The target is a TonB-dependent receptor from Xanthomonadaceae.

Target sequence: MQGSYGYLPNDRRHSFKLFGSYDVTETVSIGGNFAAQSGRPINCFGYHPISPNYGNSYFYCDGVQVPRGTAGRLPWTQKLDLNVSWSPAFADDHLTLKVDVFNVLNSRKAINVNEFGEDSGGTLQPNIYKSVNGWQTPRAVRFMVQYDF

Starting minibinder sequence: SMRLPIDIALERPSEAKFRRALRIAMRLARENIRELRETDLEFVERTVILRELGIRVRVRVEPHN

All structures here are computed, so every effect on binding is a prediction, not a measurement.

## Step 1: p.Asp7Leu

With p.Asp7Leu, the binder's predicted affinity falls, and the starting design remains the reference, the best design so far. Asp7, in the binder's first strand, forms a salt bridge with target Arg142. Leucine still touches that arginine but cannot complement its charge, which probably explains the loss.

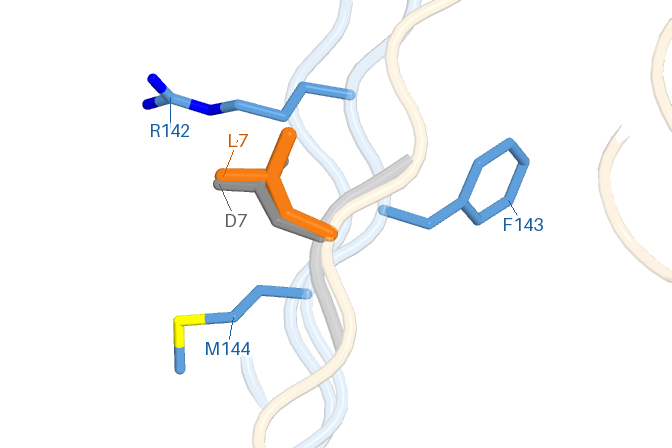
The p.Asp7Leu change, with the old side chain gray, the new one orange, and target Arg142, Phe143 and Met144 blue. The close-ups each come from a single predicted structure, whose polar contacts are dashed; only those that persist from model to model count as bonds in the text.

## Step 2: p.Arg3Val

The predicted effect of p.Arg3Val is weaker binding, so arginine stays. In the binder's first strand, Arg3 rests against target Gln146 and Asp148 and forms a salt bridge with the latter. The short, uncharged valine keeps only the Gln146 contact, suggesting that reaching the aspartate matters.

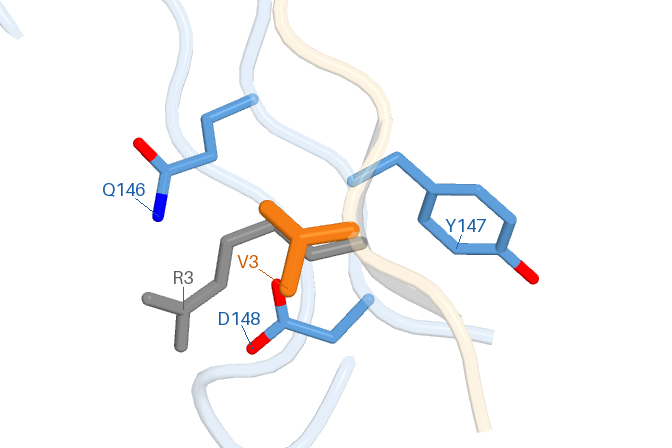
The p.Arg3Val change beside target Gln146, Tyr147 and Asp148.

## Step 3: p.Asp7Glu

The p.Asp7Glu variant is predicted to bind about as strongly as the reference and is not adopted. Glutamate touches target Arg142 and Met144 but lacks the salt bridge. Since leucine fares worse, a negative charge near Arg142 may matter more than the exact pairing.

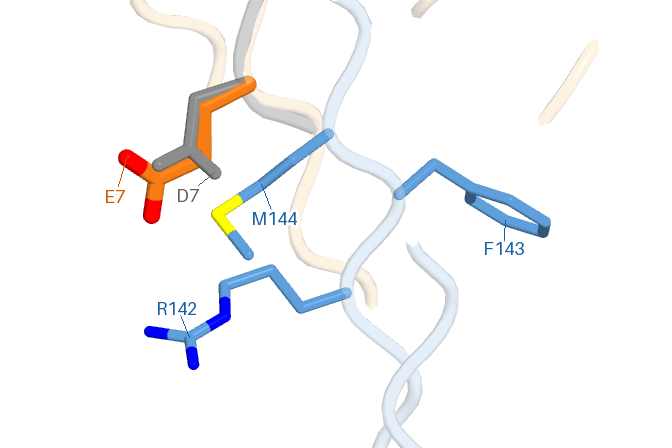
The p.Asp7Glu change beside target Arg142, Phe143 and Met144.

## Step 4: p.Arg3Asn

For p.Arg3Asn, computed binding moves sharply downward. Asparagine loses the salt bridge to target Asp148 and, unlike valine, hardly reaches target Gln146. This further loss, perhaps with asparagine's poor suitability for strands, may explain the larger penalty.

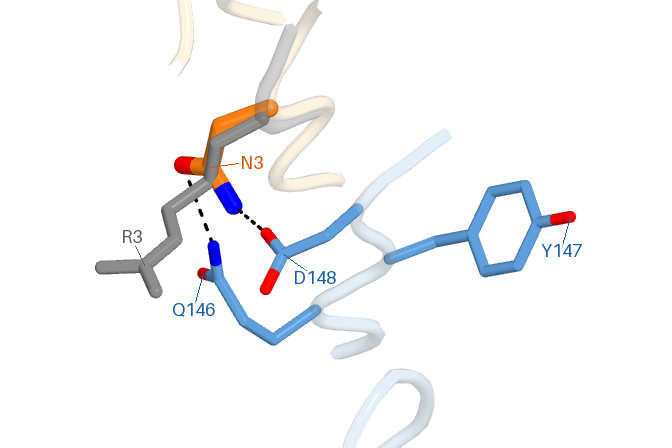
The p.Arg3Asn change beside target Gln146, Tyr147 and Asp148.

## Step 5: p.Ile33Val

Modelled with the target, the p.Ile33Val variant seems no different as a binder, and the reference stands. Ile33, in the binder's first helix, lies against target Phe149. Valine, one carbon smaller, only grazes the ring, so this contact appears dispensable.

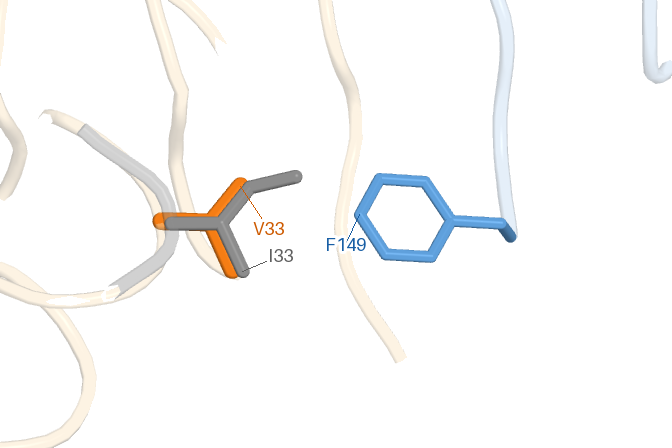
The p.Ile33Val change with target Phe149.

## Step 6: p.Met2Gln

With p.Met2Gln, predicted affinity stays about where it was, and methionine is retained. Both residues hydrogen-bond from the backbone of the binder's first strand to that of target Phe149, and both lean against it. Glutamine's long, flexible side chain seems an adequate substitute despite its polarity.

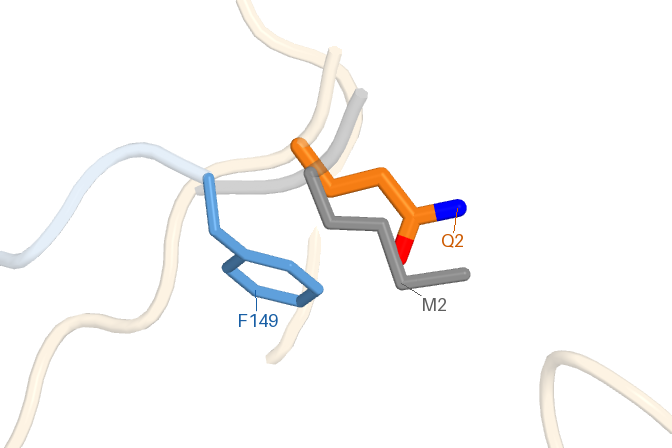
The p.Met2Gln change with target Phe149.

## Step 7: p.Leu4Tyr

The expected effect of p.Leu4Tyr is much weaker binding. Tyrosine keeps this first-strand position's backbone hydrogen bond to target Tyr147 and its contact with target Phe149. However, binder Met2 and Ile33 no longer rest against Phe149, suggesting that the bulky ring disturbs the surrounding hydrophobic cluster.

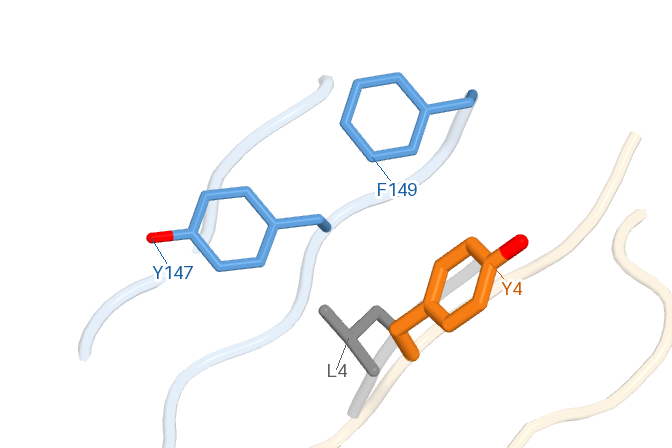
The p.Leu4Tyr change beside target Tyr147 and Phe149.

## Step 8: p.Arg58Leu

The p.Arg58Leu variant is computed to bind about as well as the reference, which is kept. Arg58, in the binder's third strand, sits near the similarly charged target Arg142, whereas leucine makes no consistent contact with the target. Any repulsion relieved appears minor.

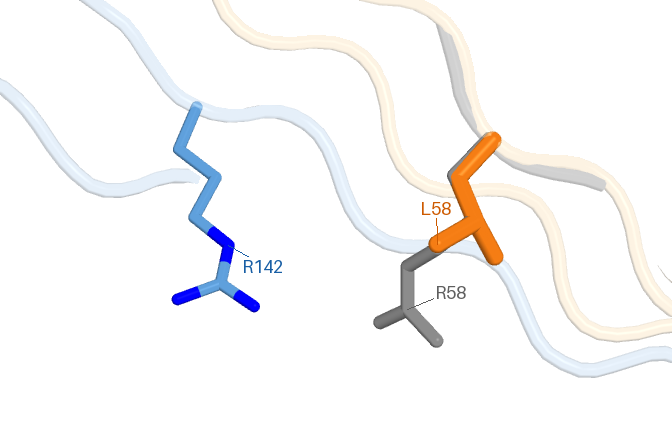
The p.Arg58Leu change with target Arg142.

## Step 9: p.Glu11Leu

For p.Glu11Leu, predicted binding moves upward, and the variant becomes the reference. At the end of the binder's first strand, both side chains lie against Pro138 in a target loop. The contacts alone do not explain the gain, although leucine plausibly suits proline's nonpolar ring better than a charged side chain does.

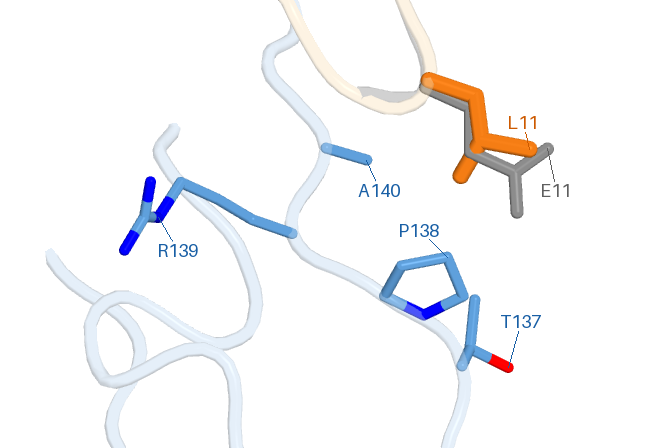
The p.Glu11Leu change beside target Thr137, Pro138, Arg139 and Ala140.

## Step 10: p.Leu10Phe

In the modelled complex, p.Leu10Phe appears to give a weaker binder than the new reference. This first-strand position keeps its backbone hydrogen bond to target Val141, and phenylalanine adds packing against that valine. Binder Leu11, however, loses touch with target Pro138, which may outweigh the addition.

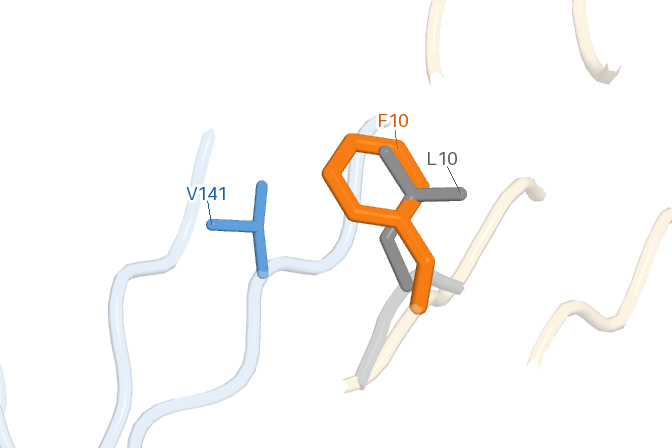
The p.Leu10Phe change with target Val141.

## Step 11: p.Ile6Glu

With p.Ile6Glu, predicted affinity falls steeply. Ile6, midway along the binder's first strand, shares a backbone hydrogen bond with target Val145. The variant cannot be placed reliably on the target, so its contacts are unknown. A charge in nonpolar surroundings may destabilize the strand pairing.

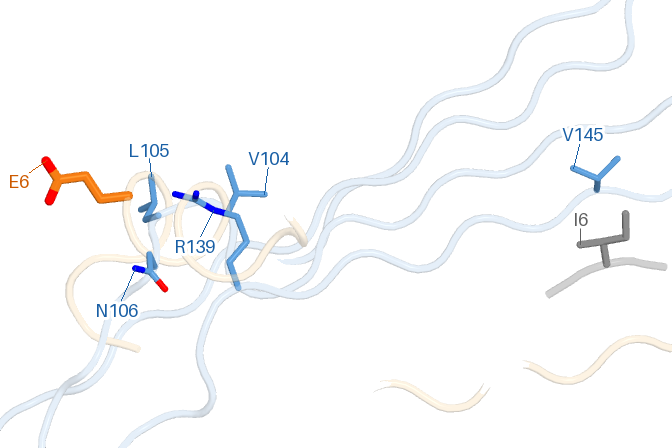
The p.Ile6Glu variant overlaid on the reference's pose, with target Val104, Leu105, Asn106, Arg139 and Val145.

## Step 12: p.Arg56Leu

Under p.Arg56Leu, binding is expected to get neither stronger nor weaker, and arginine stays. Arg56, in the binder's third strand, lies near target Arg142, while leucine finds no lasting partner. As at position 58, removing a nearby like charge brings no evident benefit.

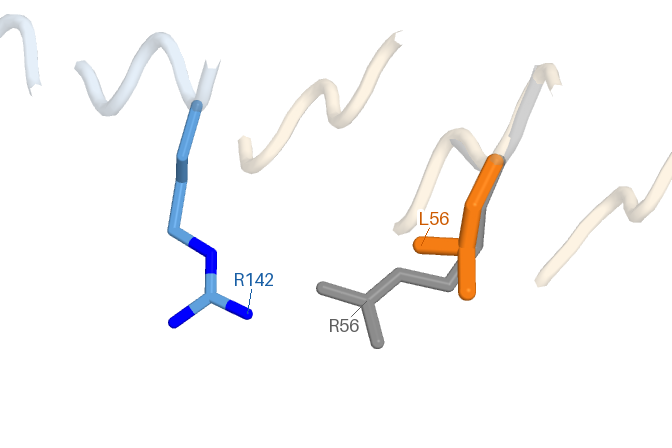
The p.Arg56Leu change with target Arg142.

## Step 13: p.Leu4Ile

The p.Leu4Ile variant is predicted to bind less strongly than the reference. Isoleucine preserves the backbone bond to target Tyr147 and touches target Phe149, a contact that leucine lacks in the current reference. The contacts therefore do not explain the loss, though branching nearer the backbone may fit less well.

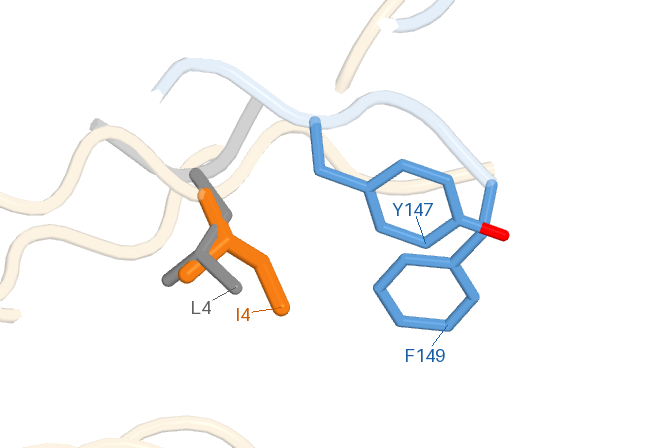
The p.Leu4Ile change beside target Tyr147 and Phe149.

## Step 14: p.Ala9Phe

For p.Ala9Phe, computed binding moves upward, and this variant, which also carries Leu11, becomes the reference. Ala9, in the binder's first strand, scarcely reaches target Val141 and Arg142. Phenylalanine extends to target Phe102 and Ala140, probably covering nonpolar surface that alanine leaves exposed.

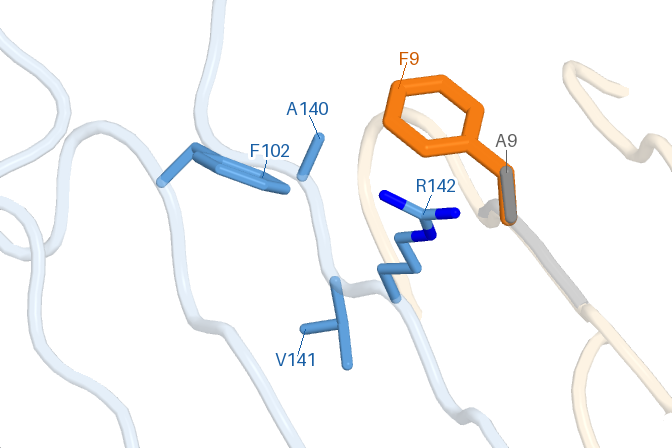
The p.Ala9Phe change beside target Phe102, Ala140, Val141 and Arg142.

## Step 15: p.Ile33Leu

Modelled with the target, the p.Ile33Leu variant seems to bind much like the reference and is not adopted. Leucine maintains the hydrophobic contact with target Phe149. Elsewhere, target Asp148 loses its packing with binder Arg3 and its hydrogen bond with binder His64, at no apparent net cost.

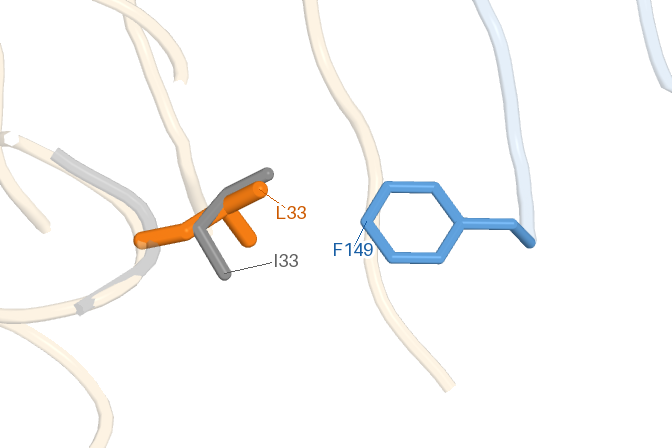
The p.Ile33Leu change with target Phe149.

## Step 16: p.Ile8Glu

With p.Ile8Glu, predicted affinity drops greatly. Ile8, in the binder's first strand, both bonds to the backbone of target Phe143 and lies against that residue. No dependable binding arrangement emerges for the variant, plausibly because a carboxylate is costly to bury beside an aromatic ring.

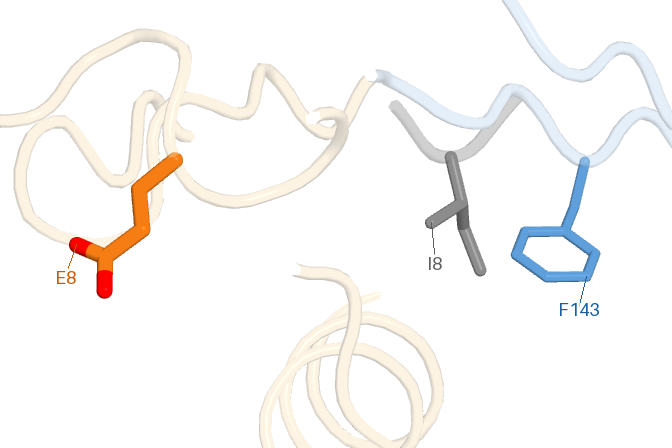
The p.Ile8Glu variant overlaid on the reference's pose, with target Phe143.

## Step 17: p.Pro5Asn

The expected effect of p.Pro5Asn is little change in binding, so proline stays. Pro5, in the binder's first strand, only brushes target Val145 and Gln146. Asparagine settles against Gln146, but this contact between polar residues appears to add little.

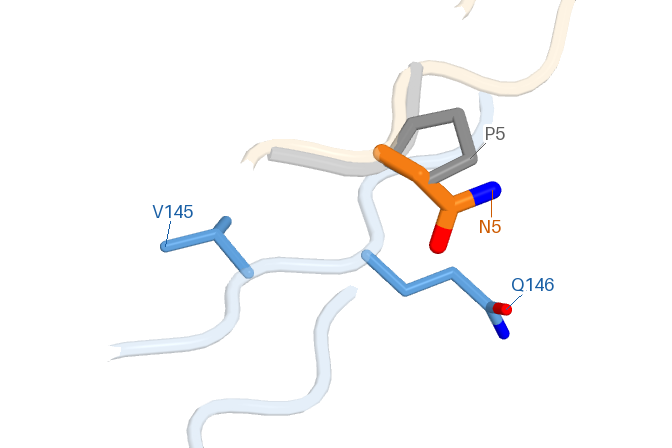
The p.Pro5Asn change beside target Val145 and Gln146.

## Step 18: p.Leu10Ile

The p.Leu10Ile variant is predicted to bind about as strongly as the reference, which is retained. Both residues make the backbone hydrogen bond to target Val141. Given the phenylalanine result, this position seems to tolerate different branching better than extra bulk.

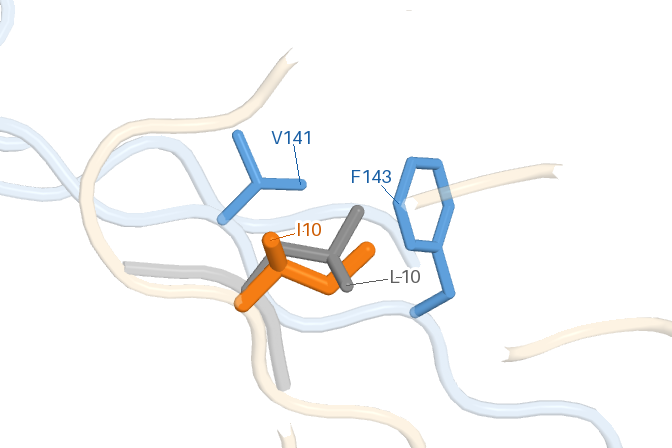
The p.Leu10Ile change beside target Val141 and Phe143.

## The resulting design and the target's preferences

The best design overall is p.Ala9Phe/p.Glu11Leu. It is predicted to bind far better than the starting design, and its interface is modelled with confidence.

Final sequence: SMRLPIDIFLLRPSEAKFRRALRIAMRLARENIRELRETDLEFVERTVILRELGIRVRVRVEPHN

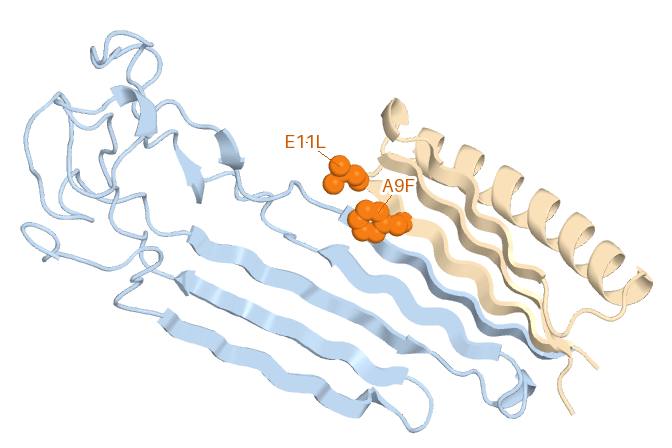
The final complex, with the target pale blue, the binder pale orange and the side chains changed by p.Ala9Phe/p.Glu11Leu as orange spheres.

The predictions favor a binder whose first strand pairs with the target's, through backbone hydrogen bonds from binder positions 2, 4, 6, 8 and 10 to target Phe149, Tyr147, Val145, Phe143 and Val141, respectively. Side chains still matter along this pairing: the models prefer leucine at 4, hydrophobic isoleucine at 6 and 8, and leucine or isoleucine at 10.

On the strand's other face, they favor complementary charges, with binder Arg3 opposite target Asp148 and an acidic residue at binder position 7 near target Arg142. The predicted gains come from hydrophobic side chains further along that face: binder Phe9 against target Phe102 and Ala140, and binder Leu11 against target Pro138.

The predictions argue most strongly against glutamate at binder positions 6 or 8, tyrosine at 4 and asparagine at 3. They also disfavor valine at 3, isoleucine at 4, leucine at 7 and phenylalanine at 10. Binder positions 2, 5, 33, 56 and 58 tolerate the substitutions tried, without predicted gain.